The target is a DUF192 domain-containing protein from Rheinheimera.

Target sequence: MNYLVTALFALSCSVAAVEDIRFDKEWIKVGHLDLEVELALTTEQRARGLMYRDNVENGMLFVYDQARVLSFWMRNTKVPLDIAYIKADWTIEPVQFLYPYDEKGKKSQGPAIGALEMPQGWFKAQGLAAGTKIIRCGSKKCG

Starting minibinder sequence: QNRIFSIENISDEVLKQFMIEELGMSEEAADEMVAKIREAEAKNGGEISEDTLHDLFDEMPDANDHMADMLIVFLAALAKQ

Modelled complex:
Amino acid sequence: MNYLVTALFALSCSVAAVEDIRFDKEWIKVGHLDLEVELALTTEQRARGLMYRDNVENGMLFVYDQARVLSFWMRNTKVPLDIAYIKADWTIEPVQFLYPYDEKGKKSQGPAIGALEMPQGWFKAQGLAAGTKIIRCGSKKCG
Amino acid sequence: QNRIFSIENISDEVLKQFMIEELGMSEEAADEMVAKIREAEAKNGGEISEDTLHDLFDEMPDANDHMADMLIVFLAALAKQ
């Protein structure tokens, strides 16, 4: 076995490699609400997600290049979350609860191009449900 | 985007070890996934795409898209060596 390959494998998948992943923030509009979320666009960002967080302040928007039935898990994720899978027309499916540390996870009901993960109860507190539209606004509020 | 990986030079043992140790797959599930990957690779001249990897992980009952993303990160790291 090549020691260099083994060392790179351990480093690339280690906690230290995961801690080097940075998340940019982006403004989105969720229904009538403006909020700033962390954005997971790259494979590395999506693989990390919200793992190892003591708390979740902003939530996270996951985006894929094409729609498919998605399935997300809660590995290394102790903060209770709600997930809204996002259809290709940028409307959400019914909100689902993600149980801390549950590696079985939850699936989208149909093809989804992404997901919005928020702290548990956030969607209900804002009165947001299936069919709510999400708009990506970039570095500034949509206005 | 939809990256394409040349995986002809990566052994089944390396893929299986990653799936068991890092993805937490059972030995049986890892063997099945490696076989599916090699079948897809054979149809594509020793290559496999990110989209195909996500499709394969979506087909297995105990797999998910985060697992596919983790494997893709691993393959990308190997390609940079």

Every structure and outcome here is a computer prediction rather than a measurement, and real binding may differ.

## Trial 1: L23K/D58H/I72L/Q81E

We begin with L23K/D58H/I72L/Q81E, which ranks far lower than the starting design. Look at what the original residues do. In the binder's first helix, L23 makes a backbone hydrogen bond with target R75. D58, in the third helix, forms a salt bridge with target R68, and I72, in the fourth, rests against target T43. The terminal Q81 only grazes the target.

The model cannot place the variant with any confidence, so we have no new contacts to compare. Histidine gives up the negative charge facing R68, but any of the four substitutions could be responsible. We keep the starting design.

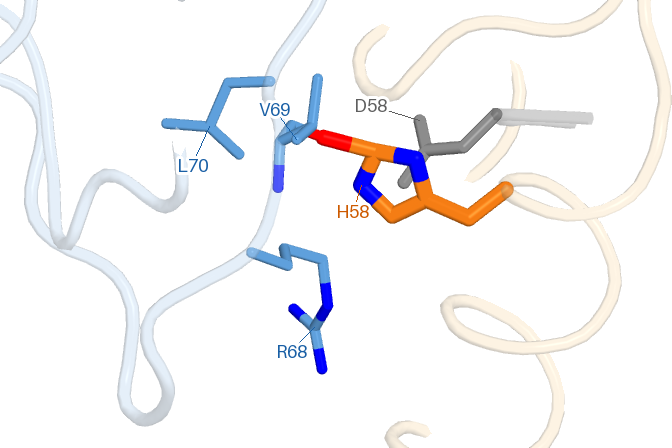
D58H is shown near target R68, V69 and L70, with the old side chain in gray, the new one in orange and target residues in blue. Throughout, dashed lines are the polar contacts of just the one model drawn; the text goes by what most predictions agree on, which may be fewer bonds.

## Trial 2: D65T

D65T, at the start of the binder's fourth helix, is predicted to bind far better than the starting design. The aspartate lies against target L70 and makes hydrogen bonds to the backbone of target S71, including one from its own backbone. Threonine keeps all of this and also packs against target Y64 and F72.

Why might that help? These neighbors are aromatic and aliphatic, an awkward setting for a carboxylate. Threonine is uncharged and offers a methyl group for packing alongside a hydroxyl for hydrogen bonding.

Elsewhere, binder Q1 and D51 gain hydrogen bonds to target D65 and Q66, respectively. The binder's first helix loses some packing, and its D58 loses the salt bridge to target R68. D65T is carried forward as the best design so far.

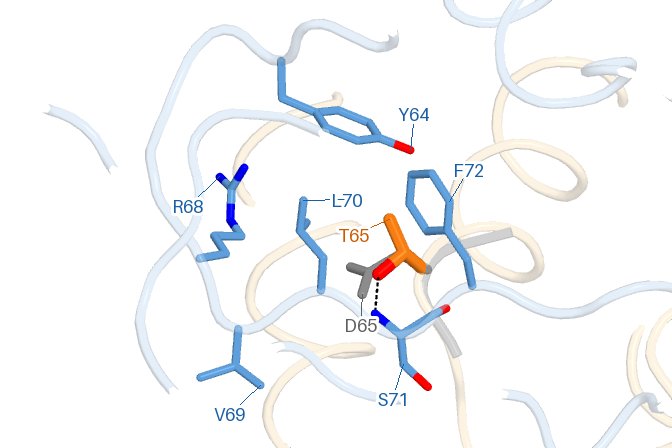
D65T is shown with target Y64, R68, V69, L70, S71 and F72.

## Trial 3: V73F/A76M

V73F/A76M underperforms the best design so far in silico, by a wide margin. Both positions lie in the binder's fourth helix. V73 sits against T43 and E44 on a target helix, whereas phenylalanine touches only E44. A76 just brushes E44, and methionine finds no lasting contact.

Binder R3 also loses a salt bridge with target E44, and binder D69 comes away from target T43. The larger side chains may keep the two helices from sitting closely together, though we cannot separate their effects. Neither is kept.

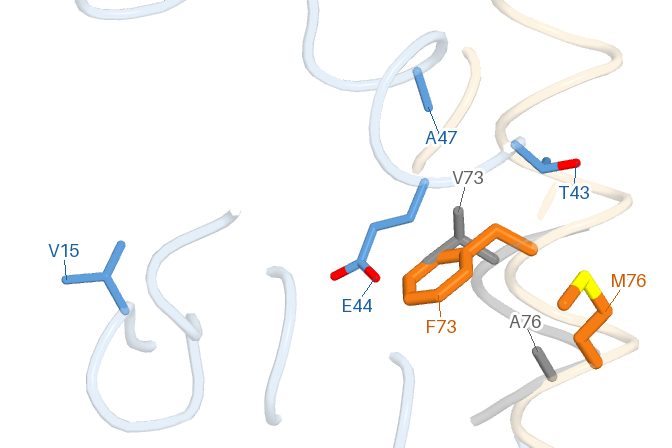
V73F/A76M is shown with target V15, T43, E44 and A47.

## Trial 4: E13Q

E13Q is predicted to be neutral. This position in the binder's first helix has no persistent contact with the target as either glutamate or glutamine, so its charge seems to matter little. We stay with E13.

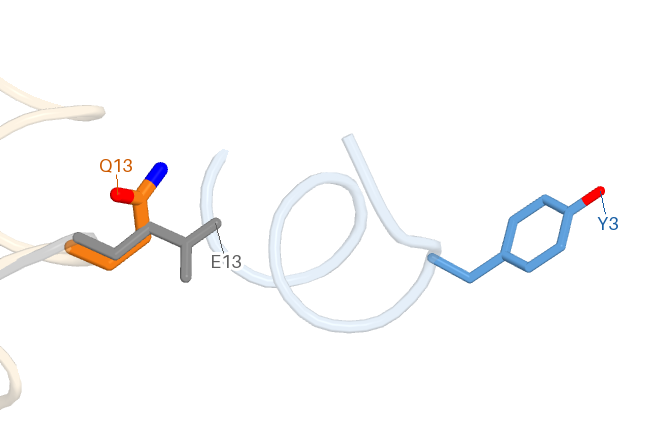
E13Q is shown with target Y3.

## Trial 5: R3Y

With R3Y, the design ranks lower than the best design so far. R3, in the binder's N-terminal loop, forms a salt bridge with target E44. Tyrosine has no positive charge to offer and makes no stable contact in its place.

Binder Q17 and D58 pick up packing against target V5 and V69, respectively, but apparently not enough to compensate. The charge pair looks useful, and R3 stays.

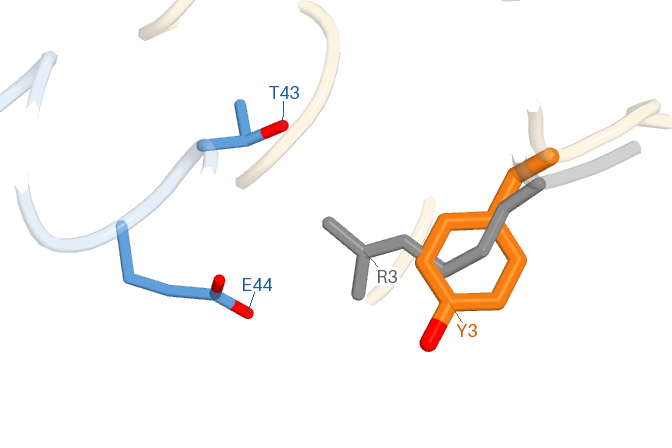
R3Y is shown with target T43 and E44.

## Trial 6: R3K/N64Y/M70V/Q81M

R3K/N64Y/M70V/Q81M is predicted to bind far worse than the best design so far. Before the change, binder R3 pairs with target E44, and Q81 is off the interface. Binder N64, in the loop leading into the fourth helix, lies against target S71 and W73, and M70, within that helix, also leans on W73.

No reliable bound arrangement emerges for the variant. Lysine preserves the charge at position 3, while a bulky tyrosine and a short, branched valine could both disturb the fit around W73. That is only a guess with so many changes at once, and all are discarded.

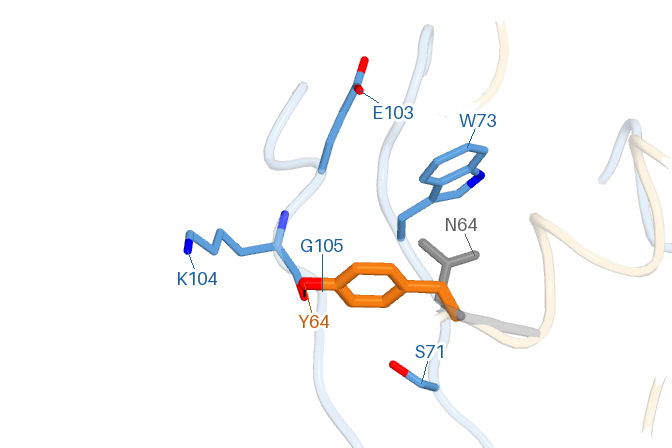
N64Y is shown with target S71, W73, E103, K104 and G105.

## Trial 7: T65S

T65S is predicted to be strongly deleterious. Chemically, all we have removed from the binder is a methyl group. Serine retains the hydrogen bonds to target S71 and the contact with F72, but no longer packs against target Y64 or L70. Binder D51 also loses its hydrogen bond to target Q66.

Aspartate, threonine and serine all make the bonds to S71, so those bonds cannot explain threonine's advantage. The likelier explanation is how well it fills the space among Y64, L70 and F72. We keep T65.

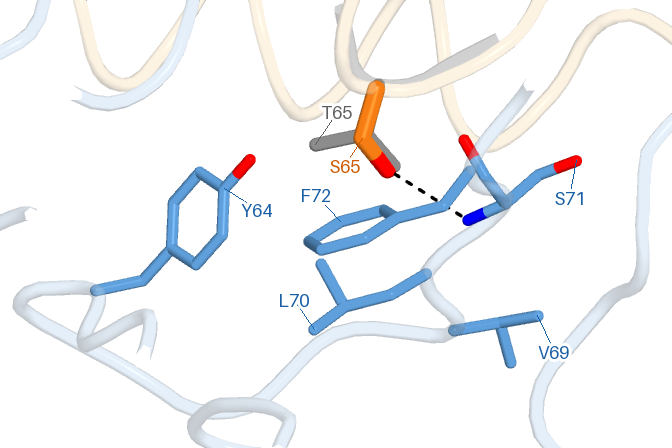
T65S is shown with target Y64, V69, L70, S71 and F72.

## Trial 8: H66V

One residue along the binder's fourth helix, H66V ranks about level with the best design so far. Histidine packs against target F62, F72 and W73 and hydrogen bonds to the backbone of target R46. The smaller, nonpolar valine keeps only F72 and W73.

Meanwhile, binder D58 regains its salt bridge with target R68, and binder E50 loses a hydrogen bond to target T43. Either these shifts balance out, or histidine's extra contacts add little. H66 remains for now.

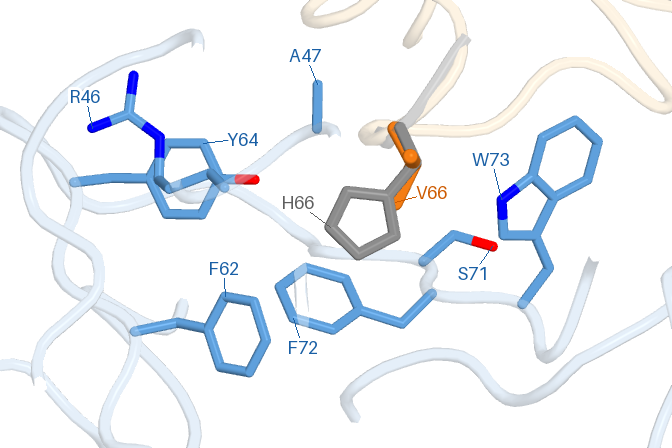
H66V is shown with target R46, A47, F62, Y64, S71, F72 and W73.

## Trial 9: T65H/H66E

The pair T65H/H66E ranks far lower than the best design so far. It replaces both binder residues that lie against target F72, and the model no longer settles on a trustworthy complex.

An imidazole ring may be too large for the space threonine fills, and glutamate would bring a negative charge into an aromatic patch. Either could account for the result, and neither is carried forward.

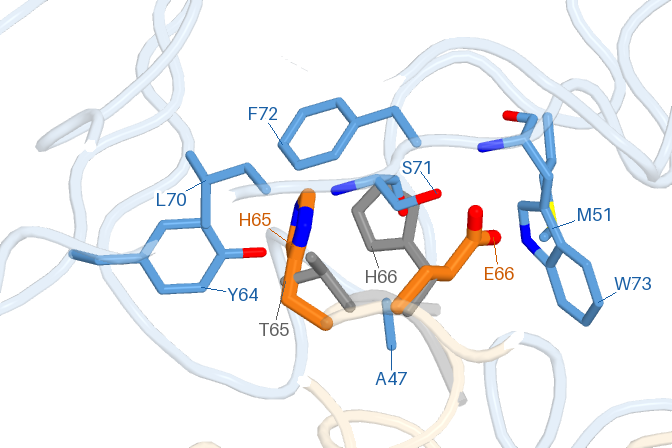
T65H/H66E is laid onto the earlier design's pose, with target A47, M51, Y64, L70, S71, F72 and W73.

## Trial 10: N64W/L78D

N64W/L78D is predicted to bind far worse than the best design so far. In the binder's loop, tryptophan keeps asparagine's contacts with target S71 and W73, reaches target K104 and G105, and hydrogen bonds to the backbone of E103. Binder T65 also engages S71 more extensively. Position 78, in the fourth helix, has no regular contact with the target before or after.

So the contacts do not explain the drop. Aspartate is a poor helix former and might destabilize the binder itself, or the tryptophan might fit under strain. We take neither forward.

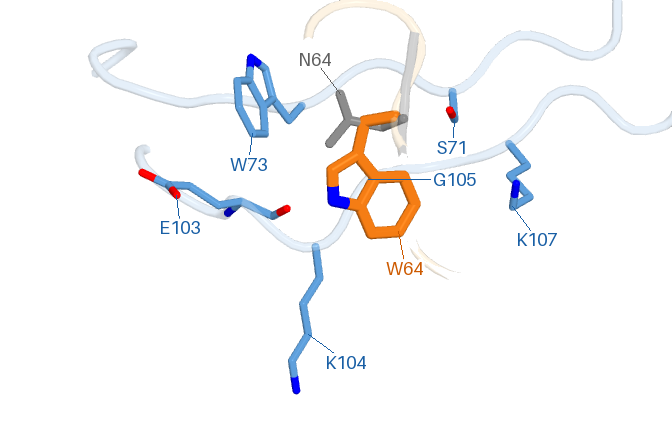
N64W is shown with target S71, W73, E103, K104, G105 and K107.

## Trial 11: R3Q/D69R

In silico, R3Q/D69R heavily underperforms the best design so far. Binder D69, in the fourth helix, forms a salt bridge with target R46, hydrogen bonds to target Y64, and fits against T43 and A47. Binder R3 supplies the salt bridge to target E44.

The variant cannot be placed confidently on the target. Arginine at 69 would set a long, positive side chain against R46, and glutamine at 3 removes the partner charge for E44. Both plausibly hurt, and the original residues stay.

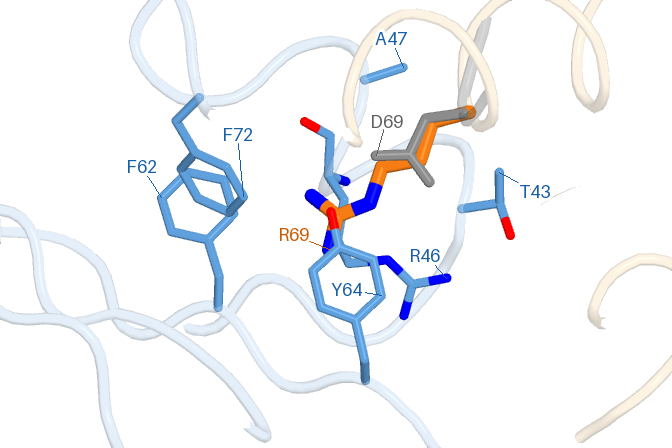
D69R is laid onto the earlier design's pose, with target T43, R46, A47, F62, Y64 and F72.

## Trial 12: Q17E/T65S

Q17E/T65S is predicted to be highly deleterious. Position 17, in the binder's first helix, has no consistent target contact with either side chain. Serine at 65 again holds on to target S71 and F72 while losing Y64 and L70.

T65S alone produced a large drop, so it is probably sufficient to explain this one. The best design so far is unchanged.

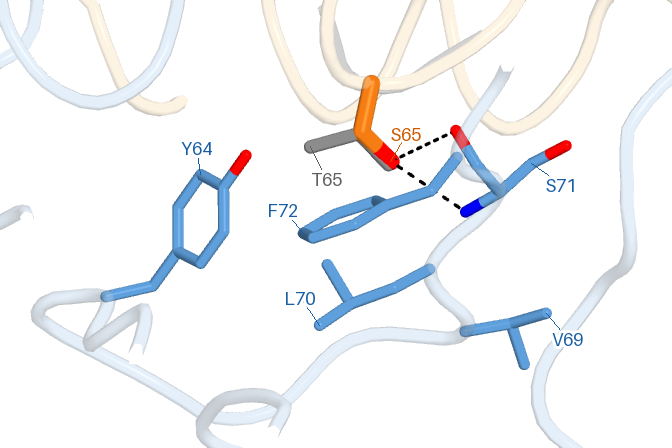
T65S is shown with target Y64, V69, L70, S71 and F72.

## Trial 13: D51N/A77K

D51N/A77K outperforms the best design so far in silico. D51, in the binder's third helix, has mixed surroundings. It forms a salt bridge with target R68 and a hydrogen bond with Q66, but it also sits near the like charge of target D65. Asparagine removes that repulsion and keeps only a backbone hydrogen bond with R68.

In the binder's fourth helix, A77 has no lasting target contact, whereas lysine reaches target E19 to form a salt bridge. Binder E22 also regains packing against target C13. The gain could come from the relieved repulsion, the new charge pair or both. We carry both substitutions forward.

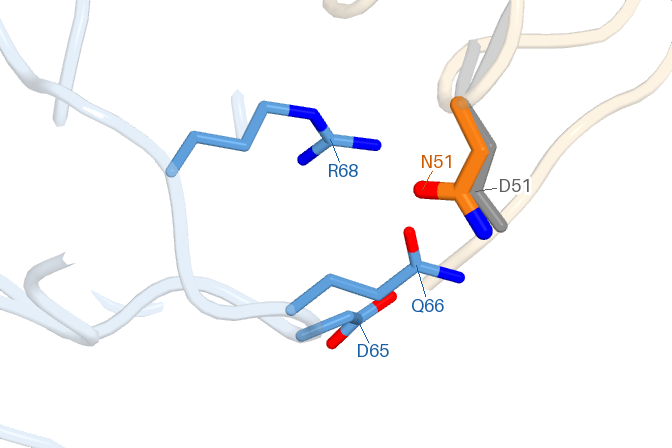
D51N is shown with target D65, Q66 and R68.

## Trial 14: Q1D/Q17K/D58S/H66N

Q1D/Q17K/D58S/H66N ranks higher than the design we have just adopted. Binder D58 only skims target R68 and V69, while serine packs against R68 and hydrogen bonds to the backbone of V69. At binder position 66, asparagine gives up target F62 and R46 but stays against F72 and W73, and hydrogen bonds to the backbone of W73. Binder N51 adds a hydrogen bond to R68.

There are losses too. Binder Q1 has hydrogen bonds to target T43 and D65, whereas aspartate hardly touches D65, and the salt bridge from binder K77 to target E19 disappears. Position 17 remains out of contact.

Small polar side chains reaching the target's loop backbone offer an attractive explanation, but no substitution here is tested alone. All four become part of the best design so far.

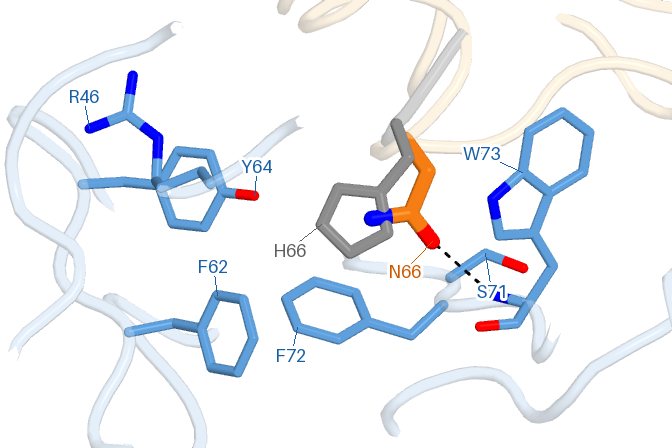
H66N is shown with target R46, F62, Y64, S71, F72 and W73.

## Trial 15: H54L

H54L is predicted to bind about as well as the best design so far. From the binder's third helix, histidine and leucine both pack against target Y64 and R68, which suggests that filling this space matters more than the ring's polarity. Nearby, binder N51 trades its backbone hydrogen bond with R68 for packing against target Q66. We keep H54.

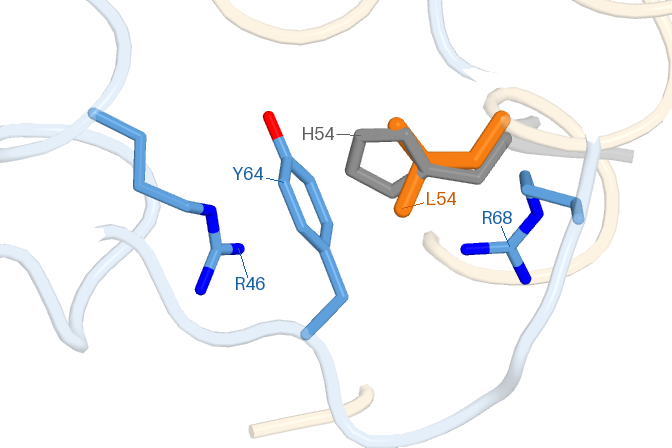
H54L is shown with target R46, Y64 and R68.

## Trial 16: E27P/H54L

E27P/H54L also ranks about the same as the best design so far. Leucine again covers target Y64 and R68, with the same shift at binder N51. Position 27, at the start of the binder's second helix, stays clear of the target, and proline is often tolerated in a helix's first turn. Binder V14 gains a contact with target L8, to no evident benefit. Neither substitution is adopted.

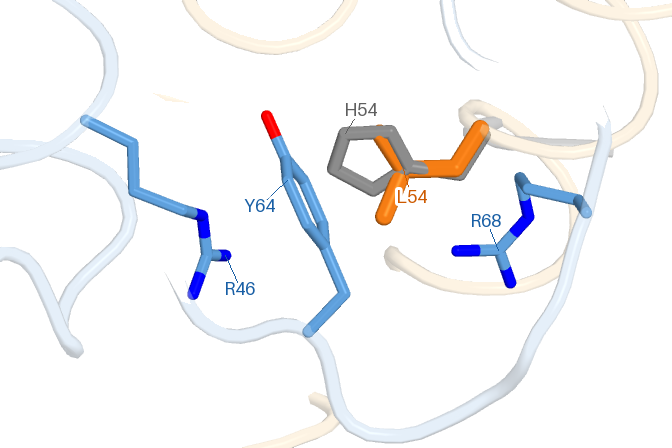
H54L, here from the double variant, is shown with target R46, Y64 and R68.

## What this target wants

The best design overall comes from trial 14 and carries Q1D/Q17K/D51N/D58S/D65T/H66N/A77K. It ranks far higher than the starting design, and its interface is predicted with confidence.

Final sequence: DNRIFSIENISDEVLKKFMIEELGMSEEAADEMVAKIREAEAKNGGEISENTLHDLFSEMPDANTNMADMLIVFLAKLAKQ

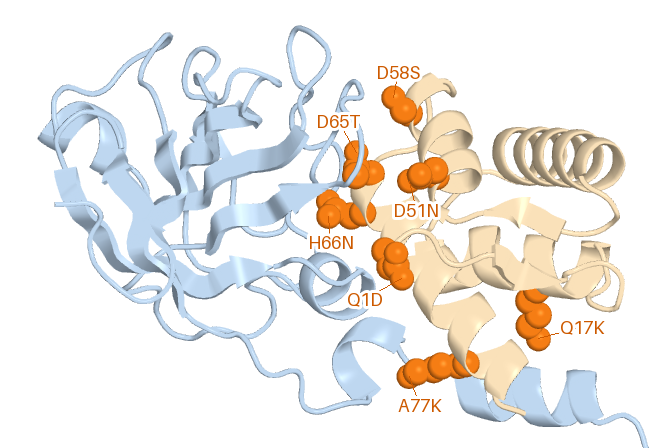
The whole final complex is shown with the target in pale blue, the binder in pale orange and the side chains that differ from the start as orange spheres.

Above all, the predictions favor threonine at binder position 65, hydrogen bonding to target S71 while packing against Y64, L70 and F72. Both aspartate and serine rank far lower there. Around it, binder N64, N66, M67 and M70 cover target W73. Position 66 accepts histidine, valine or asparagine, each of which touches F72 and W73.

Along the target helix, the predictions favor complementary charges, with binder R3 facing E44 and binder D69 facing R46. The evidence for R3 is more direct, since it was changed alone. Binder I72 and V73 provide aliphatic packing against target T43.

Around target R68, the favored arrangement keeps the salt bridge from binder D55, with neutral hydrogen bonders at 51 and 58, although both arrived alongside other substitutions. Position 54 needs only to pack, as histidine and leucine both do.

The predictions argue against shrinking T65 or giving up the positive charge at position 3. More tentatively, because they were tried only in combinations, they disfavor large aromatics at binder positions 64 and 73, glutamate at 66 and arginine at 69.